The target is a bacterial DUF1653 domain-containing protein.

Target sequence: MPGTVLAVDQTDTETLAVVPGRYRHFKGGYYDVLGTAEDSETSAMLVIYRRSGETAMWARPVGMFLETVVLNGSRVPRFRPVDA

Starting nanobody, numbered sequentially along the chain: QVQLQESGGGLVQAGGSLRLSCAASGRTDSINQMGWFRKAPGKEREFVAAINAKTGGAYYADSVKGRFAFSRDNAKNTVYLQMNSLKPEDTAVYYCVALTRNSGSGRYILNAFYWGQGTQVTVSS

Folding the sequences together gives this model.
């Protein structure tokens, strides 16, 4: 039995926390989250987003989208929601 | 396809309690998660609490853990947010939110977000 269907069960719990809207990446760029999608084969949840002002879309597992990263010795969100 | 009707907001003294309600109607069988966000003037929208309909697990923002409790009445397609030990910083418009799974074929199936109209909660000192 696979011991870690890693992202599916844990990361999908908090999918509602990823609201559509504008986010600031920790490296300084802005992105727009369009929504989330389910991978019908694995049940994993993905964030669908793009760089603000562009049409190309990107996908990232919800858990990875919500991660913190270390920046200058401090933990900060990889993506921080901002007011539009 | 999904409509959300909030109620229960109002004015309350610090330390008091309120219970928010959100009744869902329409394609409620498609709801995967339900929850609450809030928006205070000059602040970002903030996730408050949600429940995953498939697992039954509730999860909360750190700022409200231990004070707010999420519950659900399946017979009425209604969720509740019991807000205890309210503080002035809890003042906000509270929005019911639903995440639904669209029907369809293919590998990646888009979710849809539905928002209620919001209900004002004001906590006076």
């Amino acid at each position: 039995m696979p011991g870690t269907v890693l992202a599916v069960d844990q990361t999908d719990t908090e999918t509602l926390a990823v609201v559509p809207g504008r986010y600031r990446h920790f490296k300084g760029g802005y992105y727009d989250v369009l929504g989330t999608a389910e991978d019908s084969e694995t049940s994993a949840m993905l964030v669908i987003y793009r760089r603000s002002g562009e049409t190309a879309m990107w996908a990232r597992p919800v858990g990875m989208f919500l991660e913190t990263v270390v920046l200058n010795g401090s933990r900060v969100p990889r993506f921080r929601p901002v007011d539009a | 396809q999904v409509q959300l009707q909030e109620s229960g907001g109002g004015l309350v003294q610090a330390g008091g309690s309120l219970r928010l309600s959100c009744a869902a109607s329409g394609r409620t069988d498609s709801i995967n998660q339900m929850g609450w966000f809030r928006k205070a003037p000059g602040k970002e929208r903030e996730f408050v609490a949600a429940i995953n309909a498939k697992t039954g697990g509730a999860y909360y923002a750190d700022s409200v853990k231990g004070r707010f409790a999420f519950s659900r009445d399946n017979a009425k397609n209604t969720v509740y947010l019991q807000m205890n030990s309210l503080k002035p910083e809890d003042t906000a418009v509270y929005y019911c939110v639903a995440l639904t799974r669209n029907s369809g074929s293919g590998r990646y199936i888009l979710n849809a977000f539905y928002w209620g109209q919001g209900t004002q909660v004001t906590v006076s000192s």

All structures and binding effects described here are predicted by computation, and none has been measured.

## Design 1: Leu99Phe

How does the Leu99Phe variant compare with the starting nanobody in affinity for the target?

Prediction: It falls short, so the starting design remains the baseline.

Leu99, in the binder's CDR3 loop, rests against the target's helical residues Thr15 and Leu16. Phenylalanine keeps Leu16 but trades Thr15 for Met45. Elsewhere, the binder's Gln33 loses its hydrogen bond to the target's Thr13 backbone, and framework Phe37 leaves target Leu16. The larger ring may disturb the fit around this helix, at a cost that new contacts, including a salt bridge from binder Lys39 to target Asp83, do not repay.

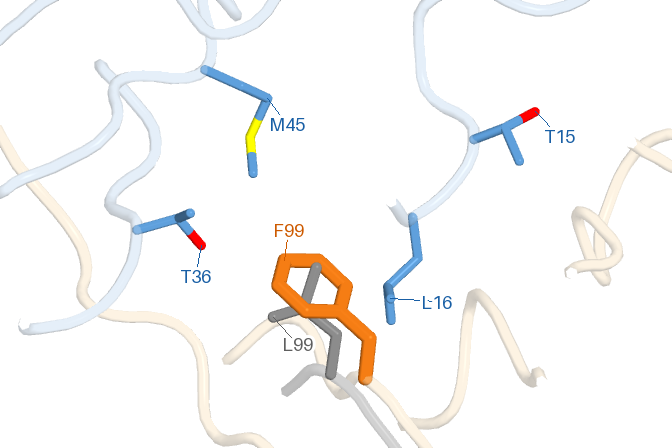
Leu99Phe near target Thr15, Leu16, Thr36 and Met45, with the old side chain in gray, the new one in orange and target residues in blue. Each close-up shows one of several predicted models, with close polar atoms joined by dashes; the text goes by what most predictions agree on, which may be fewer bonds.

## Design 2: Asn111Tyr

Does Asn111Tyr help or hurt?

Prediction: It helps, and this design becomes the baseline.

Asn111 in CDR3 pairs its backbone with that of Thr36, on a target strand, and also touches and hydrogen-bonds to that residue through its side chain. Tyrosine preserves the backbone pairing but reaches farther, lying against the target's Ala37, Glu38 and Met45 and hydrogen-bonding to Glu38. A broad ring with a polar tip seems well suited to this partly nonpolar, partly charged surface, even though the binder's Arg101 no longer packs against Glu38.

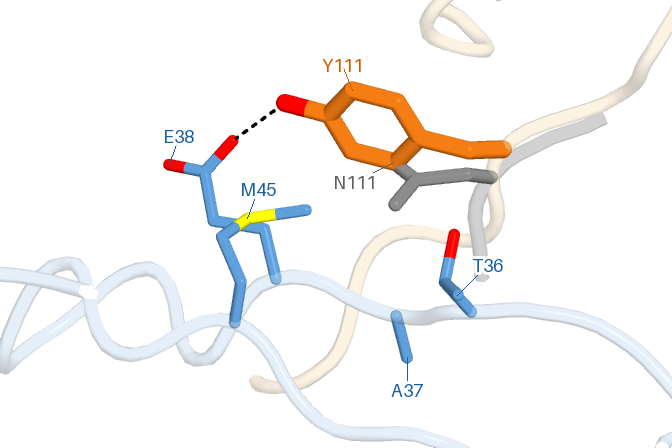
Asn111Tyr beside target Thr36, Ala37, Glu38 and Met45.

## Design 3: Ile109Val

Would Ile109Val make the binder better?

Prediction: Probably not; it looks unchanged, and the baseline keeps Ile109.

This CDR3 residue forms a backbone-to-backbone hydrogen bond with the target's Glu38, while its side chain touches Glu38 and Ser40. Valine, one carbon smaller, loses the side-chain contacts and retains the hydrogen bond. The backbone pairing therefore appears to matter more than the packing against these polar neighbours.

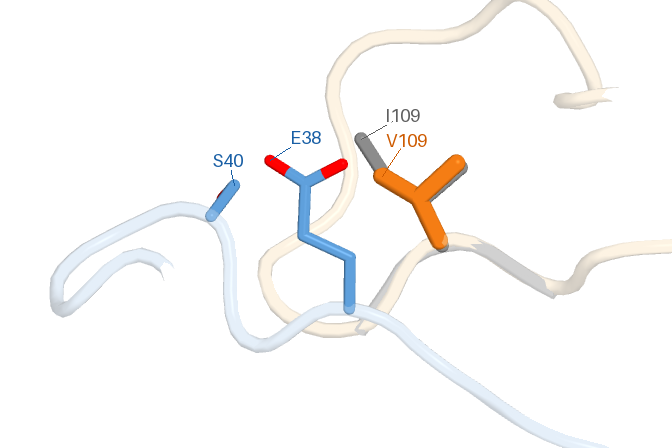
Ile109Val beside target Glu38 and Ser40.

## Design 4: Arg101Asp

Would Arg101Asp likely compromise the binder's hold on the target?

Prediction: Yes, and severely. The baseline keeps Arg101.

Arg101 in CDR3 forms a salt bridge with the target's Glu38. Aspartate makes no lasting contact with the target, and it puts a negative charge near an acidic stretch, where repulsion is likely. The disturbance also extends to the target's helix: binder Gln33 loses its hydrogen bonds to the Thr13 and Leu16 backbone, and binder Tyr59 loses its bond to the Leu16 backbone.

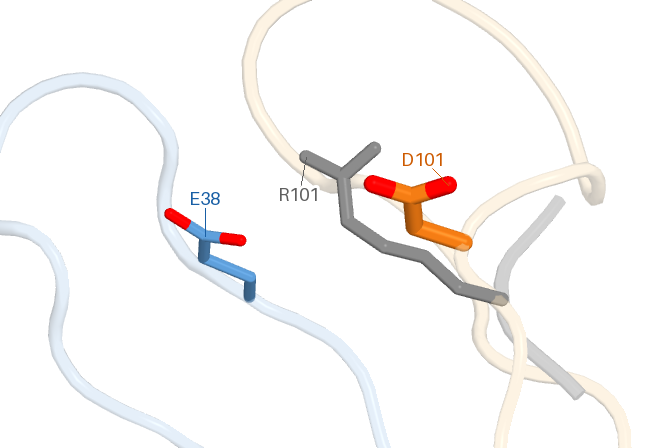
Arg101Asp near target Glu38.

## Design 5: Arg107Gly

How does Arg107Gly compare with the baseline in affinity?

Prediction: It binds less well and is set aside.

Arg107 in CDR3 lies against the target's Asp39 and Glu41, forming salt bridges with them, while its backbone hydrogen-bonds to Ser40. Glycine keeps the bonds to Ser40 but has no side chain to reach the acids. Losing that charge pairing and packing probably explains the decline, and glycine's flexibility may add to the cost.

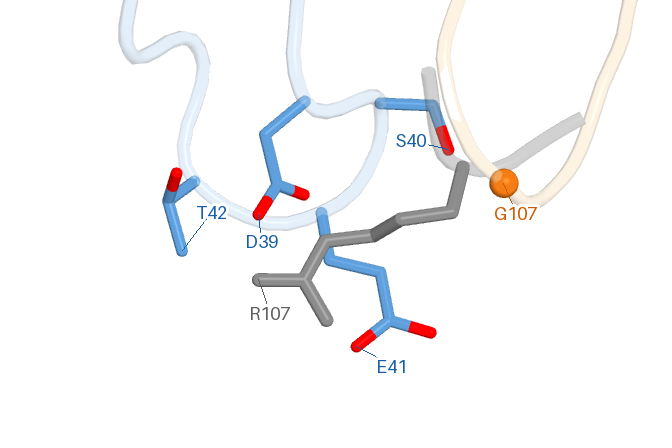
Arg107Gly beside target Asp39, Ser40, Glu41 and Thr42.

## Design 6: Tyr108His

Is Tyr108His a help or a hindrance?

Prediction: It hurts badly, so Tyr108 stays.

The ring of Tyr108, in CDR3, sits against the target's Asp39 and Leu46. With histidine, the modelling yields no reliable bound arrangement, so the new contacts cannot be described. A smaller, more polar ring might cover Leu46 poorly or give the binder's loop less support, but both ideas are conjecture.

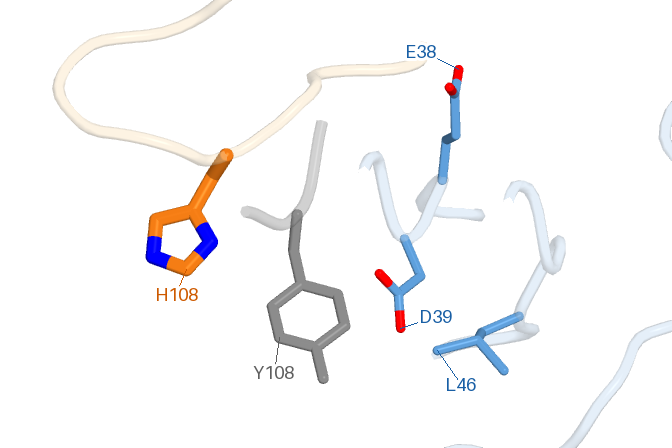
Tyr108His laid onto the earlier design's pose, near target Glu38, Asp39 and Leu46.

## Design 7: Arg101Gln

Would Arg101Gln improve the binder?

Prediction: Probably not; it looks worse, and the baseline is unchanged.

Neutral glutamine gives up the salt bridge to the target's Glu38 and finds no stable contact in its place. The binder's Gln33 also loses its hydrogen bond to the target's Leu16 backbone. Together with Arg101Asp, this suggests that charge matters at position 101: removing the positive charge costs something, and reversing it costs much more.

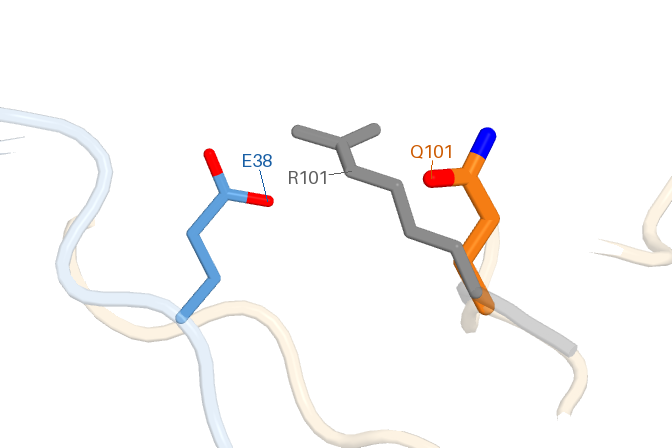
Arg101Gln near target Glu38.

## Design 8: Gln33Val

Is Gln33Val likely to loosen the binder's grip?

Prediction: Unlikely; the grip probably stays about the same. The baseline retains Gln33.

Gln33 in CDR1 touches the target's Leu16 and hydrogen-bonds to the backbone of Thr13 and Leu16. Valine cannot make those bonds and contacts target Asp12 instead, to which binder Asn52 gains a hydrogen bond. Meanwhile, binder Phe37 and Phe47 lose touch with target Ala17, and binder Ala50 with Leu16. The contacts do not readily explain why so many losses cost so little, but the glutamine's bonds appear dispensable.

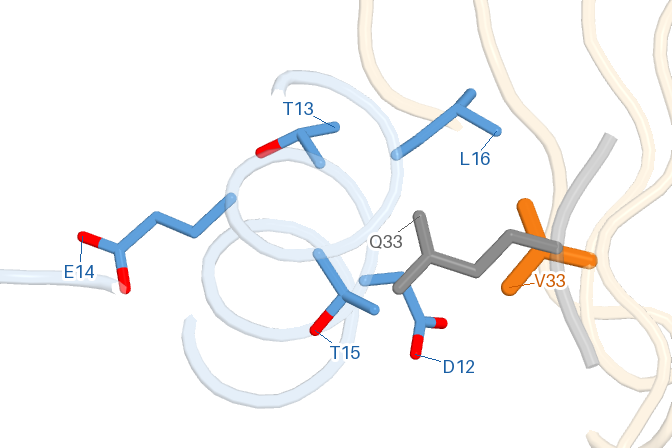
Gln33Val beside the target stretch from Asp12 to Leu16.

## Design 9: Asn52His

How does the affinity of Asn52His measure up to the baseline?

Prediction: It comes out ahead. The baseline now carries Asn52His/Asn111Tyr.

Asn52 in CDR2 only grazes the target's Thr13, whereas histidine settles against it. The larger, flat ring plausibly fills space beside this helical residue while remaining polar enough for a site near the target's Asp12 and Glu14.

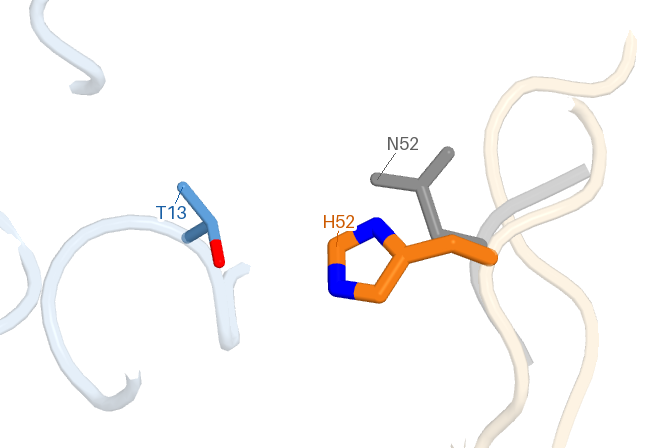
Asn52His beside target Thr13.

## Design 10: Tyr108His

With His52 in place, does Tyr108His help or hurt?

Prediction: It hurts, again by a wide margin, and is not kept.

Tyrosine still rests on the target's Asp39 and Leu46 in this baseline, and the histidine variant again has no dependable modelled pose. The structural cause remains uncertain, but the change in CDR2 evidently does not make this CDR3 position more forgiving.

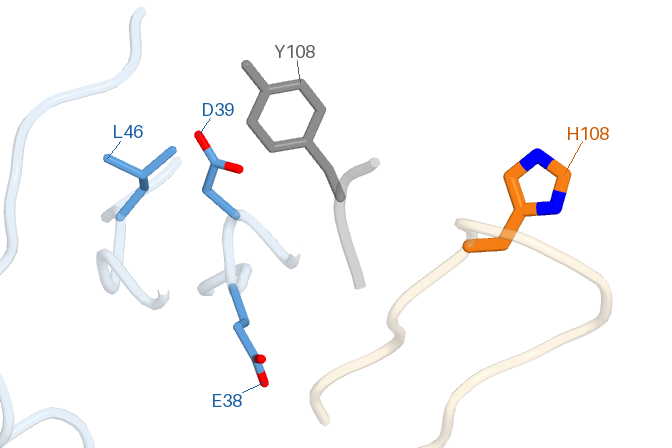
Tyr108His overlaid on the earlier design's pose, with target Glu38, Asp39 and Leu46.

## Design 11: Tyr111Thr

Would Tyr111Thr make for a better binder?

Prediction: Probably not; binding looks weaker, so Tyr111 remains.

Threonine keeps the backbone pairing with the target's Thr36 and adds packing and hydrogen bonds there, much like the original asparagine. It gives up tyrosine's contact with target Met45 and its packing and hydrogen bond with Glu38. Other contacts shift in both directions, with binder Arg101 now packing against Glu38 and binder Ile109 ceasing to. A short polar side chain seems unable to replace the ring's reach.

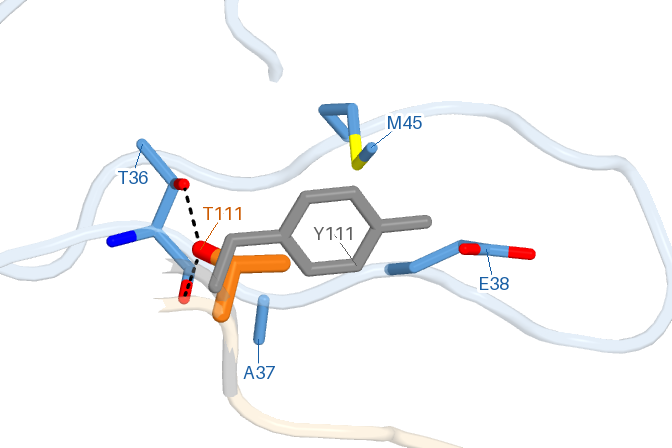
Tyr111Thr beside target Thr36, Ala37, Glu38 and Met45.

## Design 12: Arg107Gly

Would Arg107Gly weaken the hold of the baseline that carries His52?

Prediction: Yes, it likely would. Arg107 is retained.

As before, the backbone bonds to the target's Ser40 survive, while the salt bridges and packing with Asp39 and Glu41 disappear. The repeated result supports the view that the arginine side chain contributes in its own right.

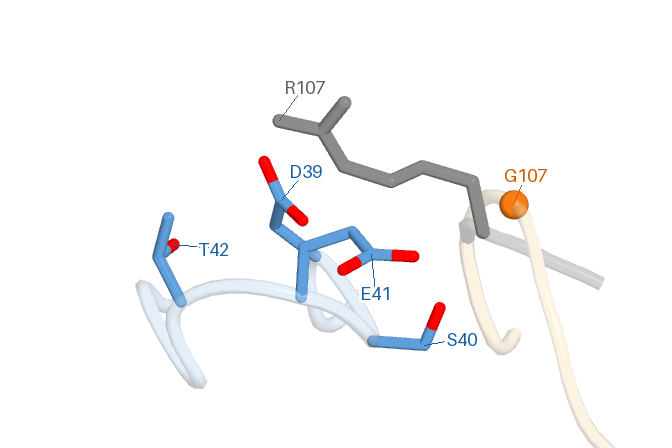
Arg107Gly near the target stretch from Asp39 to Thr42.

## Design 13: Tyr111Arg

How does Tyr111Arg compare with the baseline in affinity?

Prediction: It trails the baseline, which keeps Tyr111.

Arginine preserves the backbone pairing with the target's Thr36, touches Thr36 and Met45, and forms salt bridges with Asp12 and Glu38. However, tyrosine's packing against Glu38 is gone, binder Gln33 loses its bonds to the target backbone, and binder Phe37 leaves target Ala17. Since asparagine, threonine and arginine all do less well than tyrosine, the ring's shape probably matters more here than extra polar bonds or opposite charge.

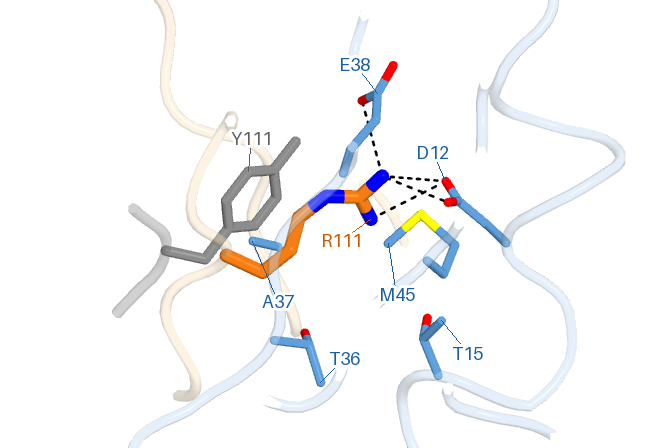
Tyr111Arg among target Asp12, Thr36, Glu38 and Met45.

## Design 14: Phe113Arg

Does Phe113Arg help or hurt?

Prediction: Neither, and the baseline stays as it is.

Phe113 in CDR3 covers a nonpolar target patch made of Leu16, Val18, Val19 and Pro20. Arginine still packs against Leu16 and Pro20, and it hydrogen-bonds to the backbone of Thr15, Leu16 and Val18. Those bonds may offset the lost packing on the valines and the loss of binder Phe47's contact with Leu16. The patch apparently offers polar backbone groups as well as greasy side chains.

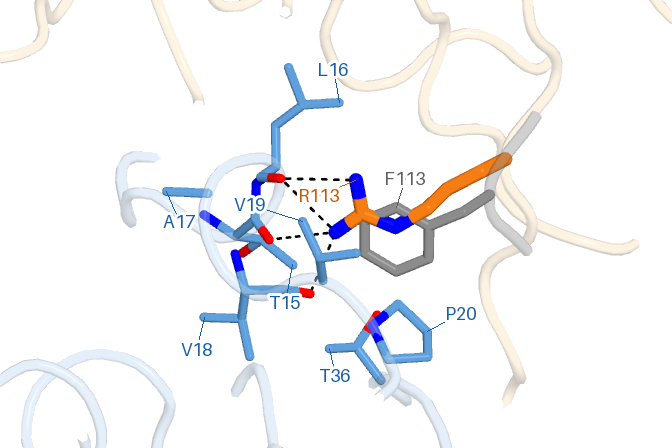
Phe113Arg beside the target stretch from Thr15 to Pro20.

## Design 15: Phe113Tyr

Would Phe113Tyr make the binder better?

Prediction: Probably, yes. Tyr113 joins His52 and Tyr111 in the baseline.

Tyrosine keeps the ring's contacts with the target's Leu16, Val18, Val19 and Pro20, and adds hydrogen bonds to the Val18 backbone and to Thr36. Where arginine trades some packing for polar bonds, tyrosine supplies both. That probably accounts for the gain, despite binder Phe37 and Leu99 losing contact with target Leu16.

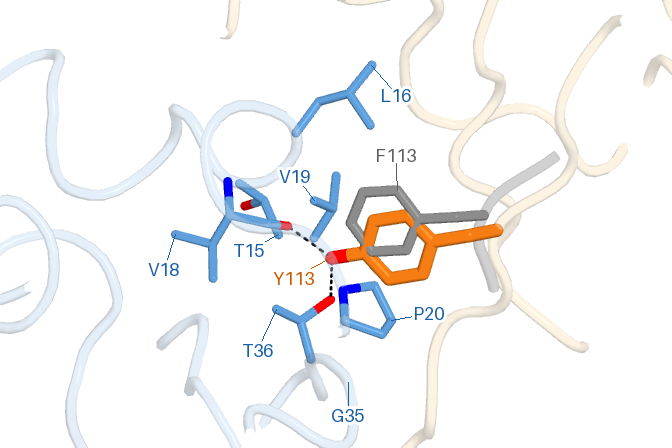
Phe113Tyr among target Leu16, Val18, Val19, Pro20 and Thr36.

## Design 16: Ile109Val

With His52 and Tyr113 present, would Ile109Val compromise the binder's hold?

Prediction: Unlikely; the hold looks much the same, and Ile109 is left in place.

Valine again drops the side-chain contacts with the target's Glu38 and Ser40 while preserving the backbone bond to Glu38. In both backgrounds, isoleucine's extra carbon seems to contribute little.

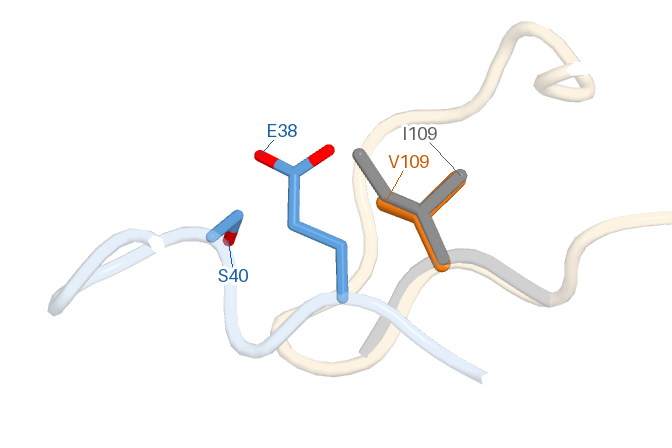
Ile109Val next to target Glu38 and Ser40.

## What this target wants from a binder

The best design overall is Asn52His/Asn111Tyr/Phe113Tyr. It is predicted to bind far better than the starting nanobody, with a confidently modelled interface.

Final sequence: QVQLQESGGGLVQAGGSLRLSCAASGRTDSINQMGWFRKAPGKEREFVAAIHAKTGGAYYADSVKGRFAFSRDNAKNTVYLQMNSLKPEDTAVYYCVALTRNSGSGRYILYAYYWGQGTQVTVSS

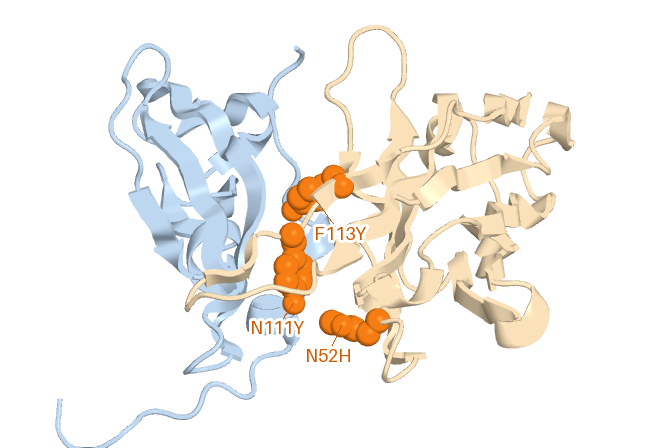
The whole final complex, with the target in pale blue, the binder in pale orange and the side chains that differ from the start as orange spheres.

The predictions favor a CDR3 that pairs its backbone with the target's Thr36, Glu38 and Ser40 and presents positive charge to the acids alongside: Arg101 for Glu38, and Arg107 for Asp39 and Glu41. They favor tyrosine at binder position 108 against target Asp39 and Leu46, at 111 against Glu38 and Met45, and at 113 over the patch from Leu16 to Pro20. At 111 and 113, the advantage seems to come from combining ring packing with hydrogen bonding.

Along the target's helix, the predictions prefer histidine to asparagine at binder position 52, and leucine to phenylalanine at 99. The binder's framework residues Phe37, Phe47 and Trp115 add nonpolar contacts around target Leu16, Ala17 and Val19, although their importance is untested. Valine at binder position 33 or 109 appears tolerated without any gain, as does arginine in place of phenylalanine at 113.

The changes to avoid, by these predictions, are above all aspartate at 101 and histidine at 108, followed by removing the positive side chain at 101 or 107, putting a bulky ring at 99, or giving up the ring at 111, even for new salt bridges.